Fitting a Helical Minibinder to 8-oxo-dGTP Diphosphatase

How does a small protein cover a patch of hydrophobic side chains when charged groups and exposed loop backbone lie right beside it? Burying the patch is favorable, but polar groups that lose their water need new partners. This site on a bacterial 8-oxo-dGTP diphosphatase poses that problem for an 88-residue minibinder. All structures and binding outcomes here are computer predictions, not measurements.

Target sequence: MQPLIVTAAIIGRAGEILITRRPEGKRQGGLWEFPGGKLEGGESPAACLCREIREELDLAIRVDTLFDVVHHRYEWGAVLLLAYRCTPLSATIRNLQVAEHRWVPPEALAGFPFLAADLPLLVRLSQPPAHESSR

Starting binder: SDEEEDQATLQELFALMRGFVEAEGKGFDEFQDRWEEIVELFKNPEIKQSYKFLRIRLRRLYKIMAGDPAEFKEFVKIVRVLLERLEQ

At the start, the binder's third helix lies across target Pro3, Ile5 and Leu80 and reaches the loop beginning at Leu39. Its fourth helix covers target Leu66, Asp68 and Val69.

Q: Binder Phe53, in the third helix, rests against target Pro3. What does F53D do?

A: The mutant is more likely to bind, by the model, and becomes the running best. Asp53 only grazes target Pro3 and Ala78, while binder Ile56 now meets Pro3. A small polar group may suit this edge better than a ring.

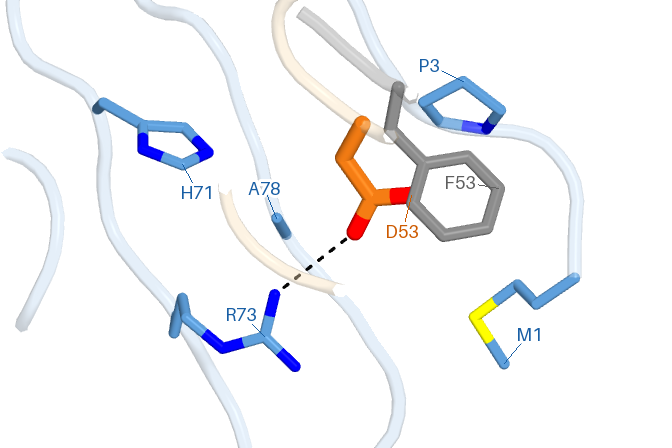
F53D, with the old side chain gray, the new one orange, and target residues including Pro3, Arg73 and Ala78 blue. The close-ups each come from a single predicted structure, whose polar contacts are dashed; the description keeps to bonds found in a majority of the models.

Q: Binder Ile56 touches target Pro3, and binder Ile78, in the fourth helix, sits on target Leu66 and Leu82. How does I56M with I78S fare?

A: It is far less likely to bind, by the model, which finds no reliable placement for it. Serine probably leaves a hydrophobic patch poorly covered, though I56M may contribute.

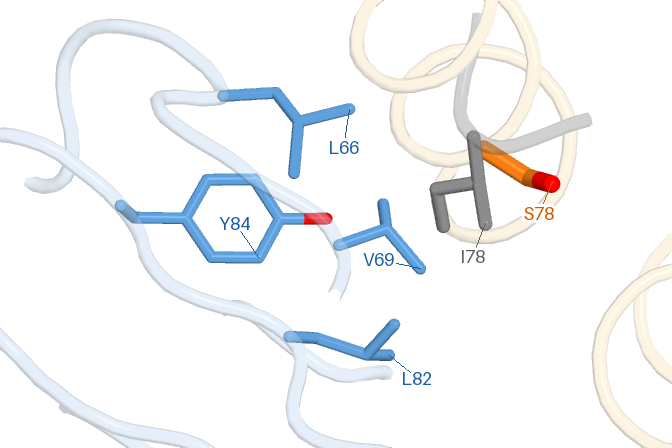
I78S laid onto the earlier pose, near target Leu66, Val69 and Leu82.

Q: Binder Gln49 has no lasting contact, whereas Arg57 spans target Pro3, Ile5 and Ala78 through Leu80, hydrogen bonding to His71 and the Leu4 and Ala78 backbone. What about Q49G with R57K?

A: Predicted binding is about the same, and the running best stands. Gly49 skims target Arg73, and Lys57 lies against Pro3, Leu4, Ile5 and Leu80 without the hydrogen bonds, suggesting that they bring little net benefit.

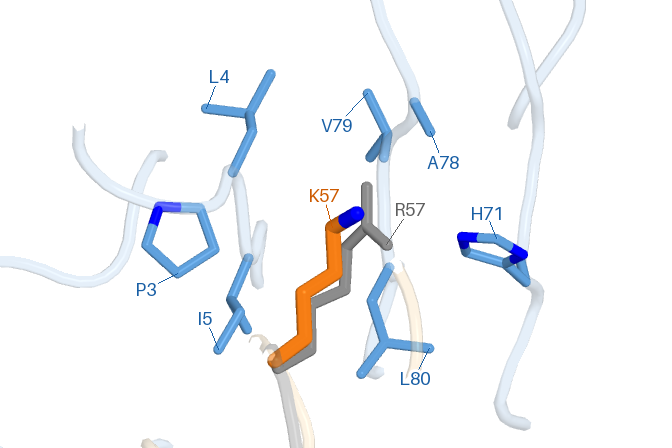
R57K among target Leu4, Ile5, His71 and Ala78.

Q: Binder Ile64 meets target Gly42, and binder Glu74 hydrogen bonds to target Tyr84. What follows from I64Y with E74W?

A: A much weaker binder is expected. Tyr64 still meets Gly42, while Trp74 contacts target Asp64, Thr65 and Tyr84 without the hydrogen bond. One or both rings may be too bulky.

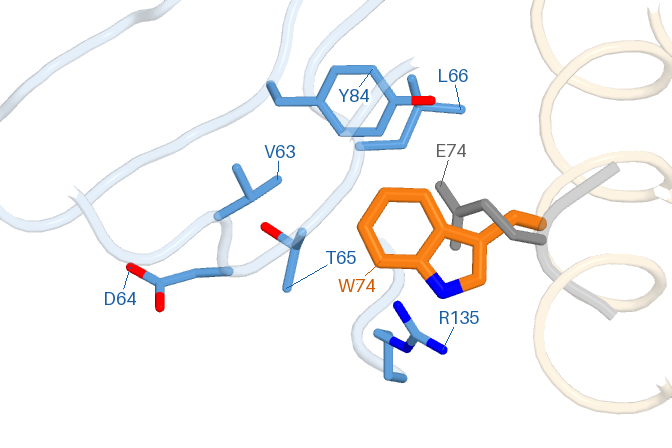
E74W beside target Asp64, Thr65 and Tyr84.

Q: Binder Arg57 still bonds to the target's strands, and Glu74 to target Tyr84. What happens with R57S and E74D?

A: This mutant is expected to be a much stronger binder and becomes the running best. Ser57 fits against target Ile5 and Leu80, Asp74 has no persistent contact, and binder Gln49 now reaches target Arg73. Removing a long, charged chain from a hydrophobic surface may let the helix settle, but neither substitution can be credited alone.

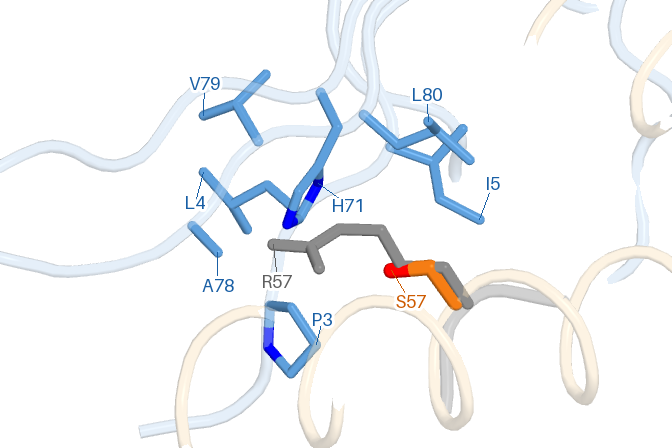
R57S facing target Pro3, Ile5 and Leu80.

Q: Binder Leu54 covers target His71 and Leu80, and binder Met65 touches target Pro45. How do L54H and M65D change things?

A: By the model, binding is far less likely, and no dependable arrangement emerges. Both substitutions put polar groups into largely nonpolar contacts, where shedding water is probably costly.

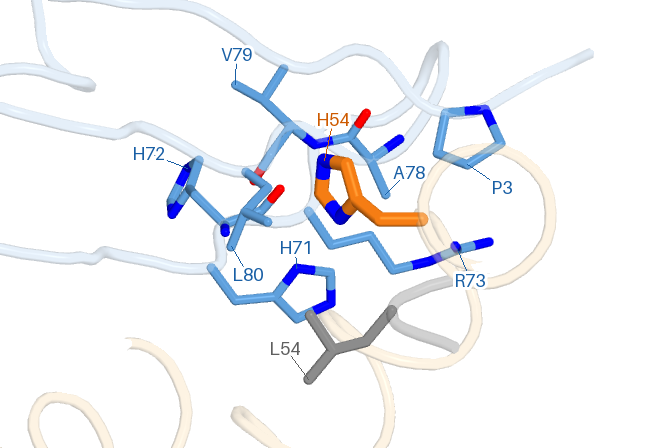
L54H overlaid on the earlier pose, near target His71 and Leu80.

Q: Binder Ser57 touches target Ile5 and Leu80, while binder Arg60 lies along target Ile5 and Leu39 and hydrogen bonds to the Leu39 backbone. What of S57A with R60K?

A: The pair is expected to give a far weaker binder. Ala57 retains serine's contacts, but Lys60 keeps only Ile5. Losing Leu39 is the likelier cause, despite a new hydrogen bond from binder Glu71 to target Ser44.

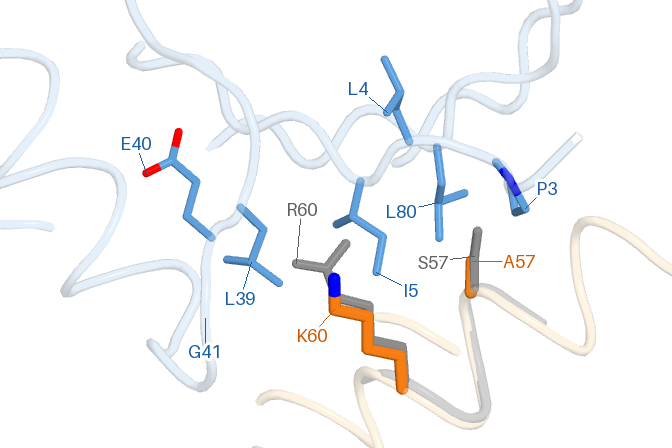
S57A and R60K with target Ile5, Leu39 and Leu80.

Q: Binder Arg60 holds target Leu39, and binder Lys77 leans on target Leu66. Where does R60V with K77R lead?

A: The mutant is much less likely to bind, by the model. The binder shifts, Val60 touches only target Ile5, and Arg77 scarcely reaches Leu66. Valine's short side chain cannot hydrogen bond to the loop, which may release an anchor.

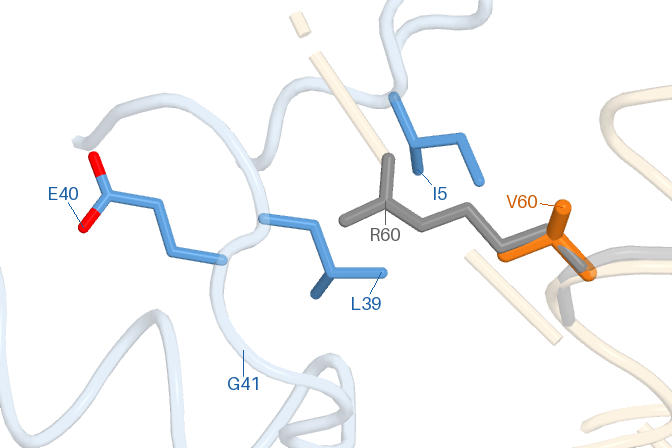
R60V near target Ile5 and Leu39.

Q: Binder Ser50 brushes target His71 and Arg73. What does the added methyl group of S50T do?

A: It makes binding far less likely, by the model. Thr50 presses on His71, while binder Leu54 loses target Leu80 and binder Lys77 loses target Leu66. The branched side chain may nudge the binder out of position.

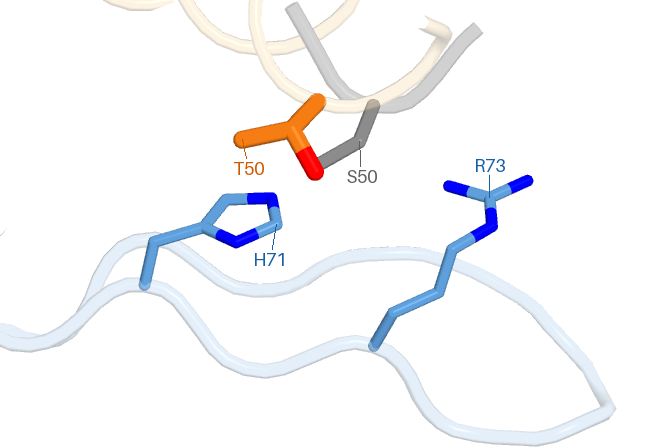
S50T beside target His71 and Arg73.

Q: In the running best, binder Asp53 touches target Pro3 and Ala78 and forms a salt bridge with Arg73, while binder Ser57 meets target Ile5 and Leu80. What if D53F and S57R restore the starting residues?

A: A far weaker binder is expected. Arg57 regains its backbone hydrogen bonds, but Phe53 finds no stable partner and binder Gln49 leaves Arg73. Asp74 remains, so E74D alone seems insufficient for the earlier gain.

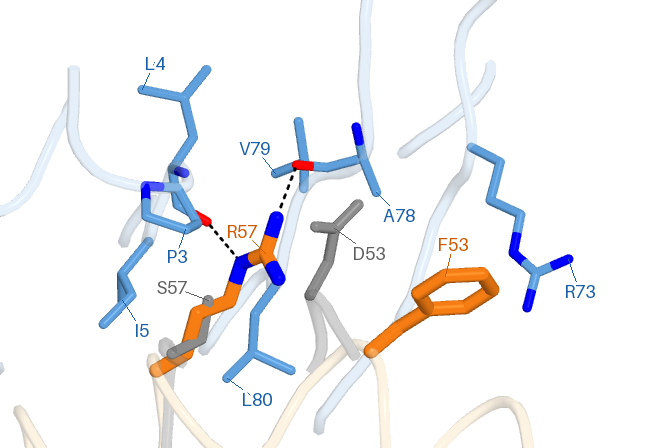
S57R and D53F among target Pro3, Leu4, Arg73 and Ala78.

Q: Binder Arg60 bonds to target Leu39. Binder Arg85 pairs with target Asp68 and bonds to the Pro120 backbone, close to the like charge of Arg124. How does R60G with R85P fare?

A: By the model, it is much less likely to bind. Neither new residue holds a contact, binder Val81 loses target Leu66 and Asp68, and binder Gln49 loses target Arg73. Besides removing polar links, glycine and proline may destabilize their helices.

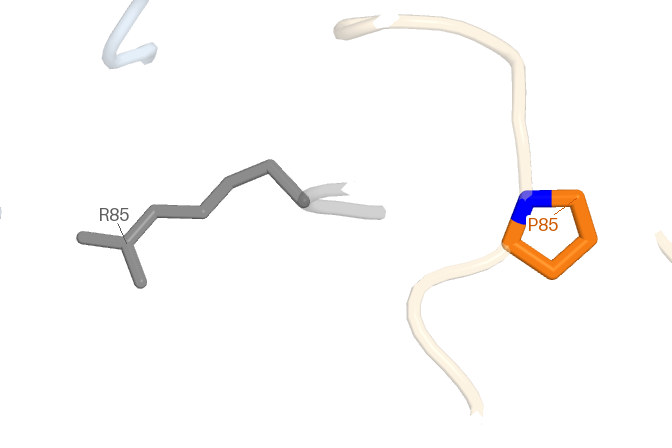
R85P, with the old binder laid onto the new pose.

Q: Binder Arg18, in the first helix, has no regular contact with the target. What is the effect of R18K?

A: The mutant is expected to be a much weaker binder. Lys18 also stays clear of the target. Binder Lys77 loses target Leu66 and binder Glu71 gains a hydrogen bond to target Ser44, but these changes do not explain the drop.

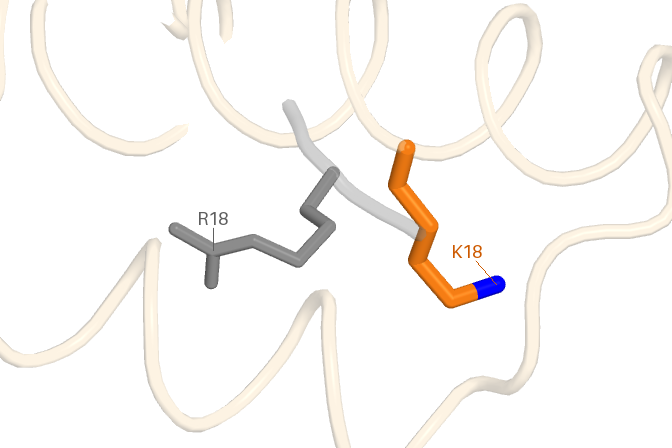
R18K, with the earlier binder superimposed on the new pose.

Q: Binder Leu82 touches target Val69 and Leu80, while binder Glu84 has no consistent partner. What comes of L82A with E84R?

A: The mutant is about as likely to bind, by the model, and is not carried forward. Ala82 keeps Val69 and Arg84 remains free, so leucine's extra reach appears dispensable.

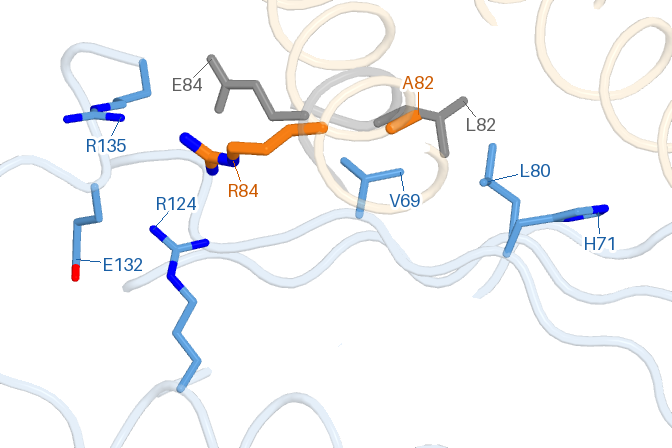
L82A and E84R with target Val69, Leu80 and Arg124.

Q: Binder Glu71 lightly touches target Ser44. What happens when E71Q removes its charge?

A: Binding becomes far less likely, by the model. Gln71 still grazes Ser44, and binder Gln49 loses target Arg73. The charge may matter, though the local contacts do not show why.

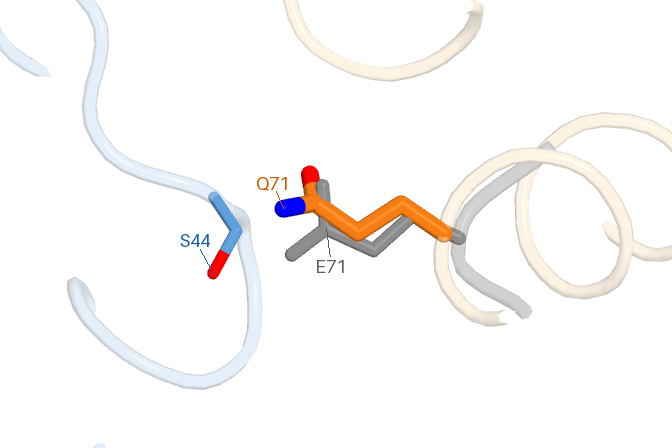
E71Q next to target Ser44.

Q: And E71M, which makes that same neighbor of target Ser44 nonpolar?

A: This too is expected to be a much weaker binder. Met71 skims Ser44, while binder Gln49, Leu54 and Ile64 lose target Arg73, Leu80 and Ser44, respectively. Both neutral replacements suggest that the carboxylate helps position the binder indirectly.

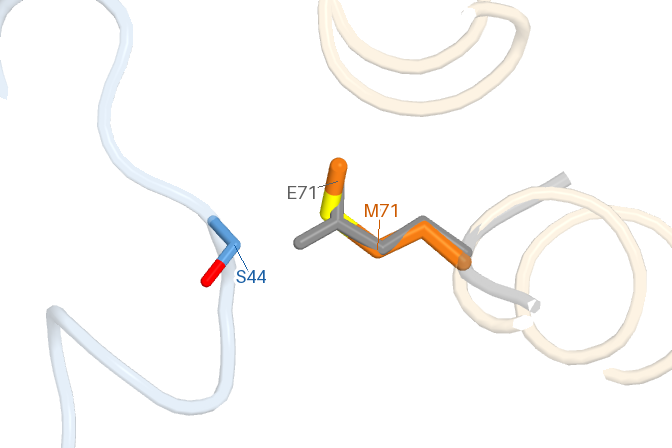
E71M next to target Ser44.

Q: Binder Asp53 contacts target Pro3, Ala78 and Arg73. What does D53A do?

A: It leaves the mutant far less likely to bind, by the model. Ala53 keeps only Pro3, and binder Gln49, Ile64 and Lys77 lose contacts too. Small size seems insufficient here, pointing to a role for the salt bridge.

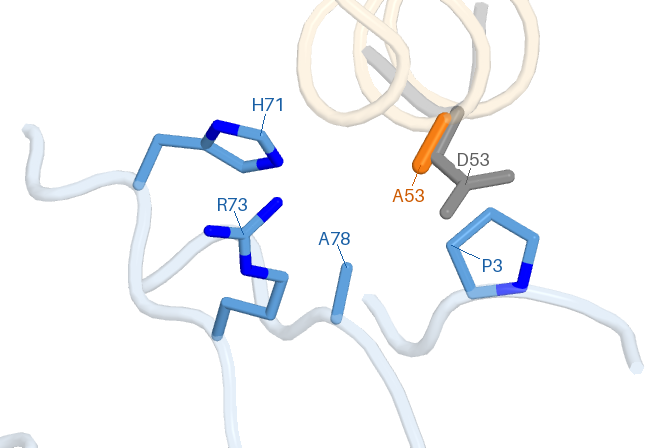
D53A near target Pro3, Arg73 and Ala78.

Q: Binder Asp53 pairs with target Arg73, and binder Ile64 lines target Gly42, Glu43 and Ser44. What about D53Y with I64A?

A: A much weaker binder is expected. Tyr53 touches target Pro3, Gly77 and Ala78 but forms no salt bridge, and Ala64 hardly reaches the loop. Either loss may outweigh new contacts elsewhere with target Pro45 and Ser44.

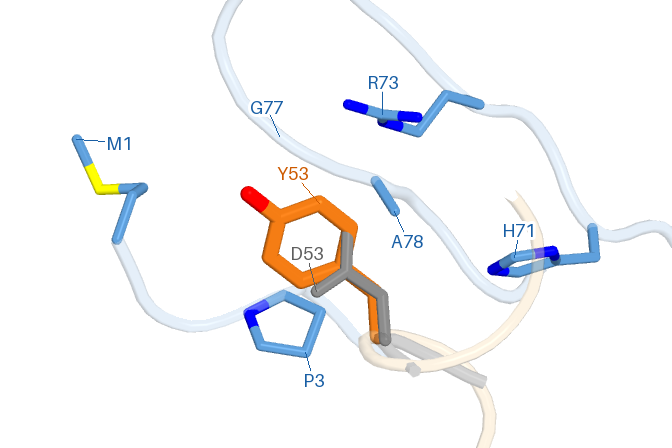
D53Y among target Pro3, Arg73, Gly77 and Ala78.

Q: Binder Arg60 spans target Ile5 and Leu39, and binder Leu82 spans target Val69 and Leu80. How does R60V with L82Y turn out?

A: It is far less likely to bind, by the model. Val60 retains only Ile5, and Tyr82 only Val69. Every mutant replacing Arg60 loses its Leu39 contact and fares poorly, which implicates that link, although each carries another substitution.

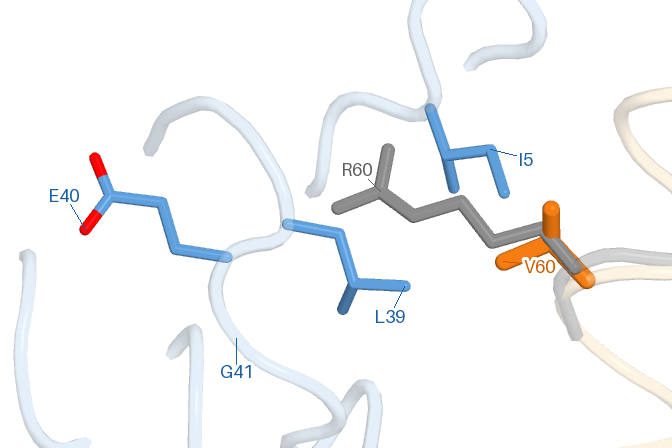
R60V facing target Ile5, Leu39 and Gly41.

The overall best design carries F53D, R57S and E74D. It is expected to be a much stronger binder than the start, and its interface is predicted with confidence.

Final binder: SDEEEDQATLQELFALMRGFVEAEGKGFDEFQDRWEEIVELFKNPEIKQSYKDLRISLRRLYKIMAGDPAEFKDFVKIVRVLLERLEQ

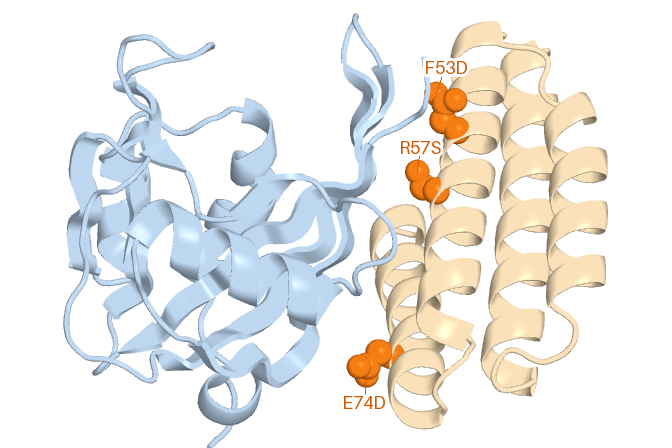
The final complex, with the target pale blue, the binder pale orange, and the side chains from F53D, R57S and E74D as orange spheres.

What, then, does this target want? The predictions favor a hydrophobic center, with binder Leu54, Leu61, Ile78 and Val81 covering target Ile5, Leu66, Val69, Leu80 and Leu82, and binder Ile64 and Met65 along the neighboring loop. Around it they favor well-placed charges: binder Asp53 for target Arg73, Arg60 for the target's Leu39 backbone, and probably Arg85 for target Asp68. On the binder they also prefer serine at 50, serine at 57 in company with Asp74, and, for unclear reasons, Glu71 and Arg18, while position 82 appears to tolerate alanine.

The predictions argue against removing the binder's acid at 53 or 71, or adding a branch at 50. On the less certain evidence of paired substitutions, they also disfavor polar residues in the hydrophobic center, shorter side chains at 60, large rings at 64 and 74, and glycine or proline in place of the interface arginines.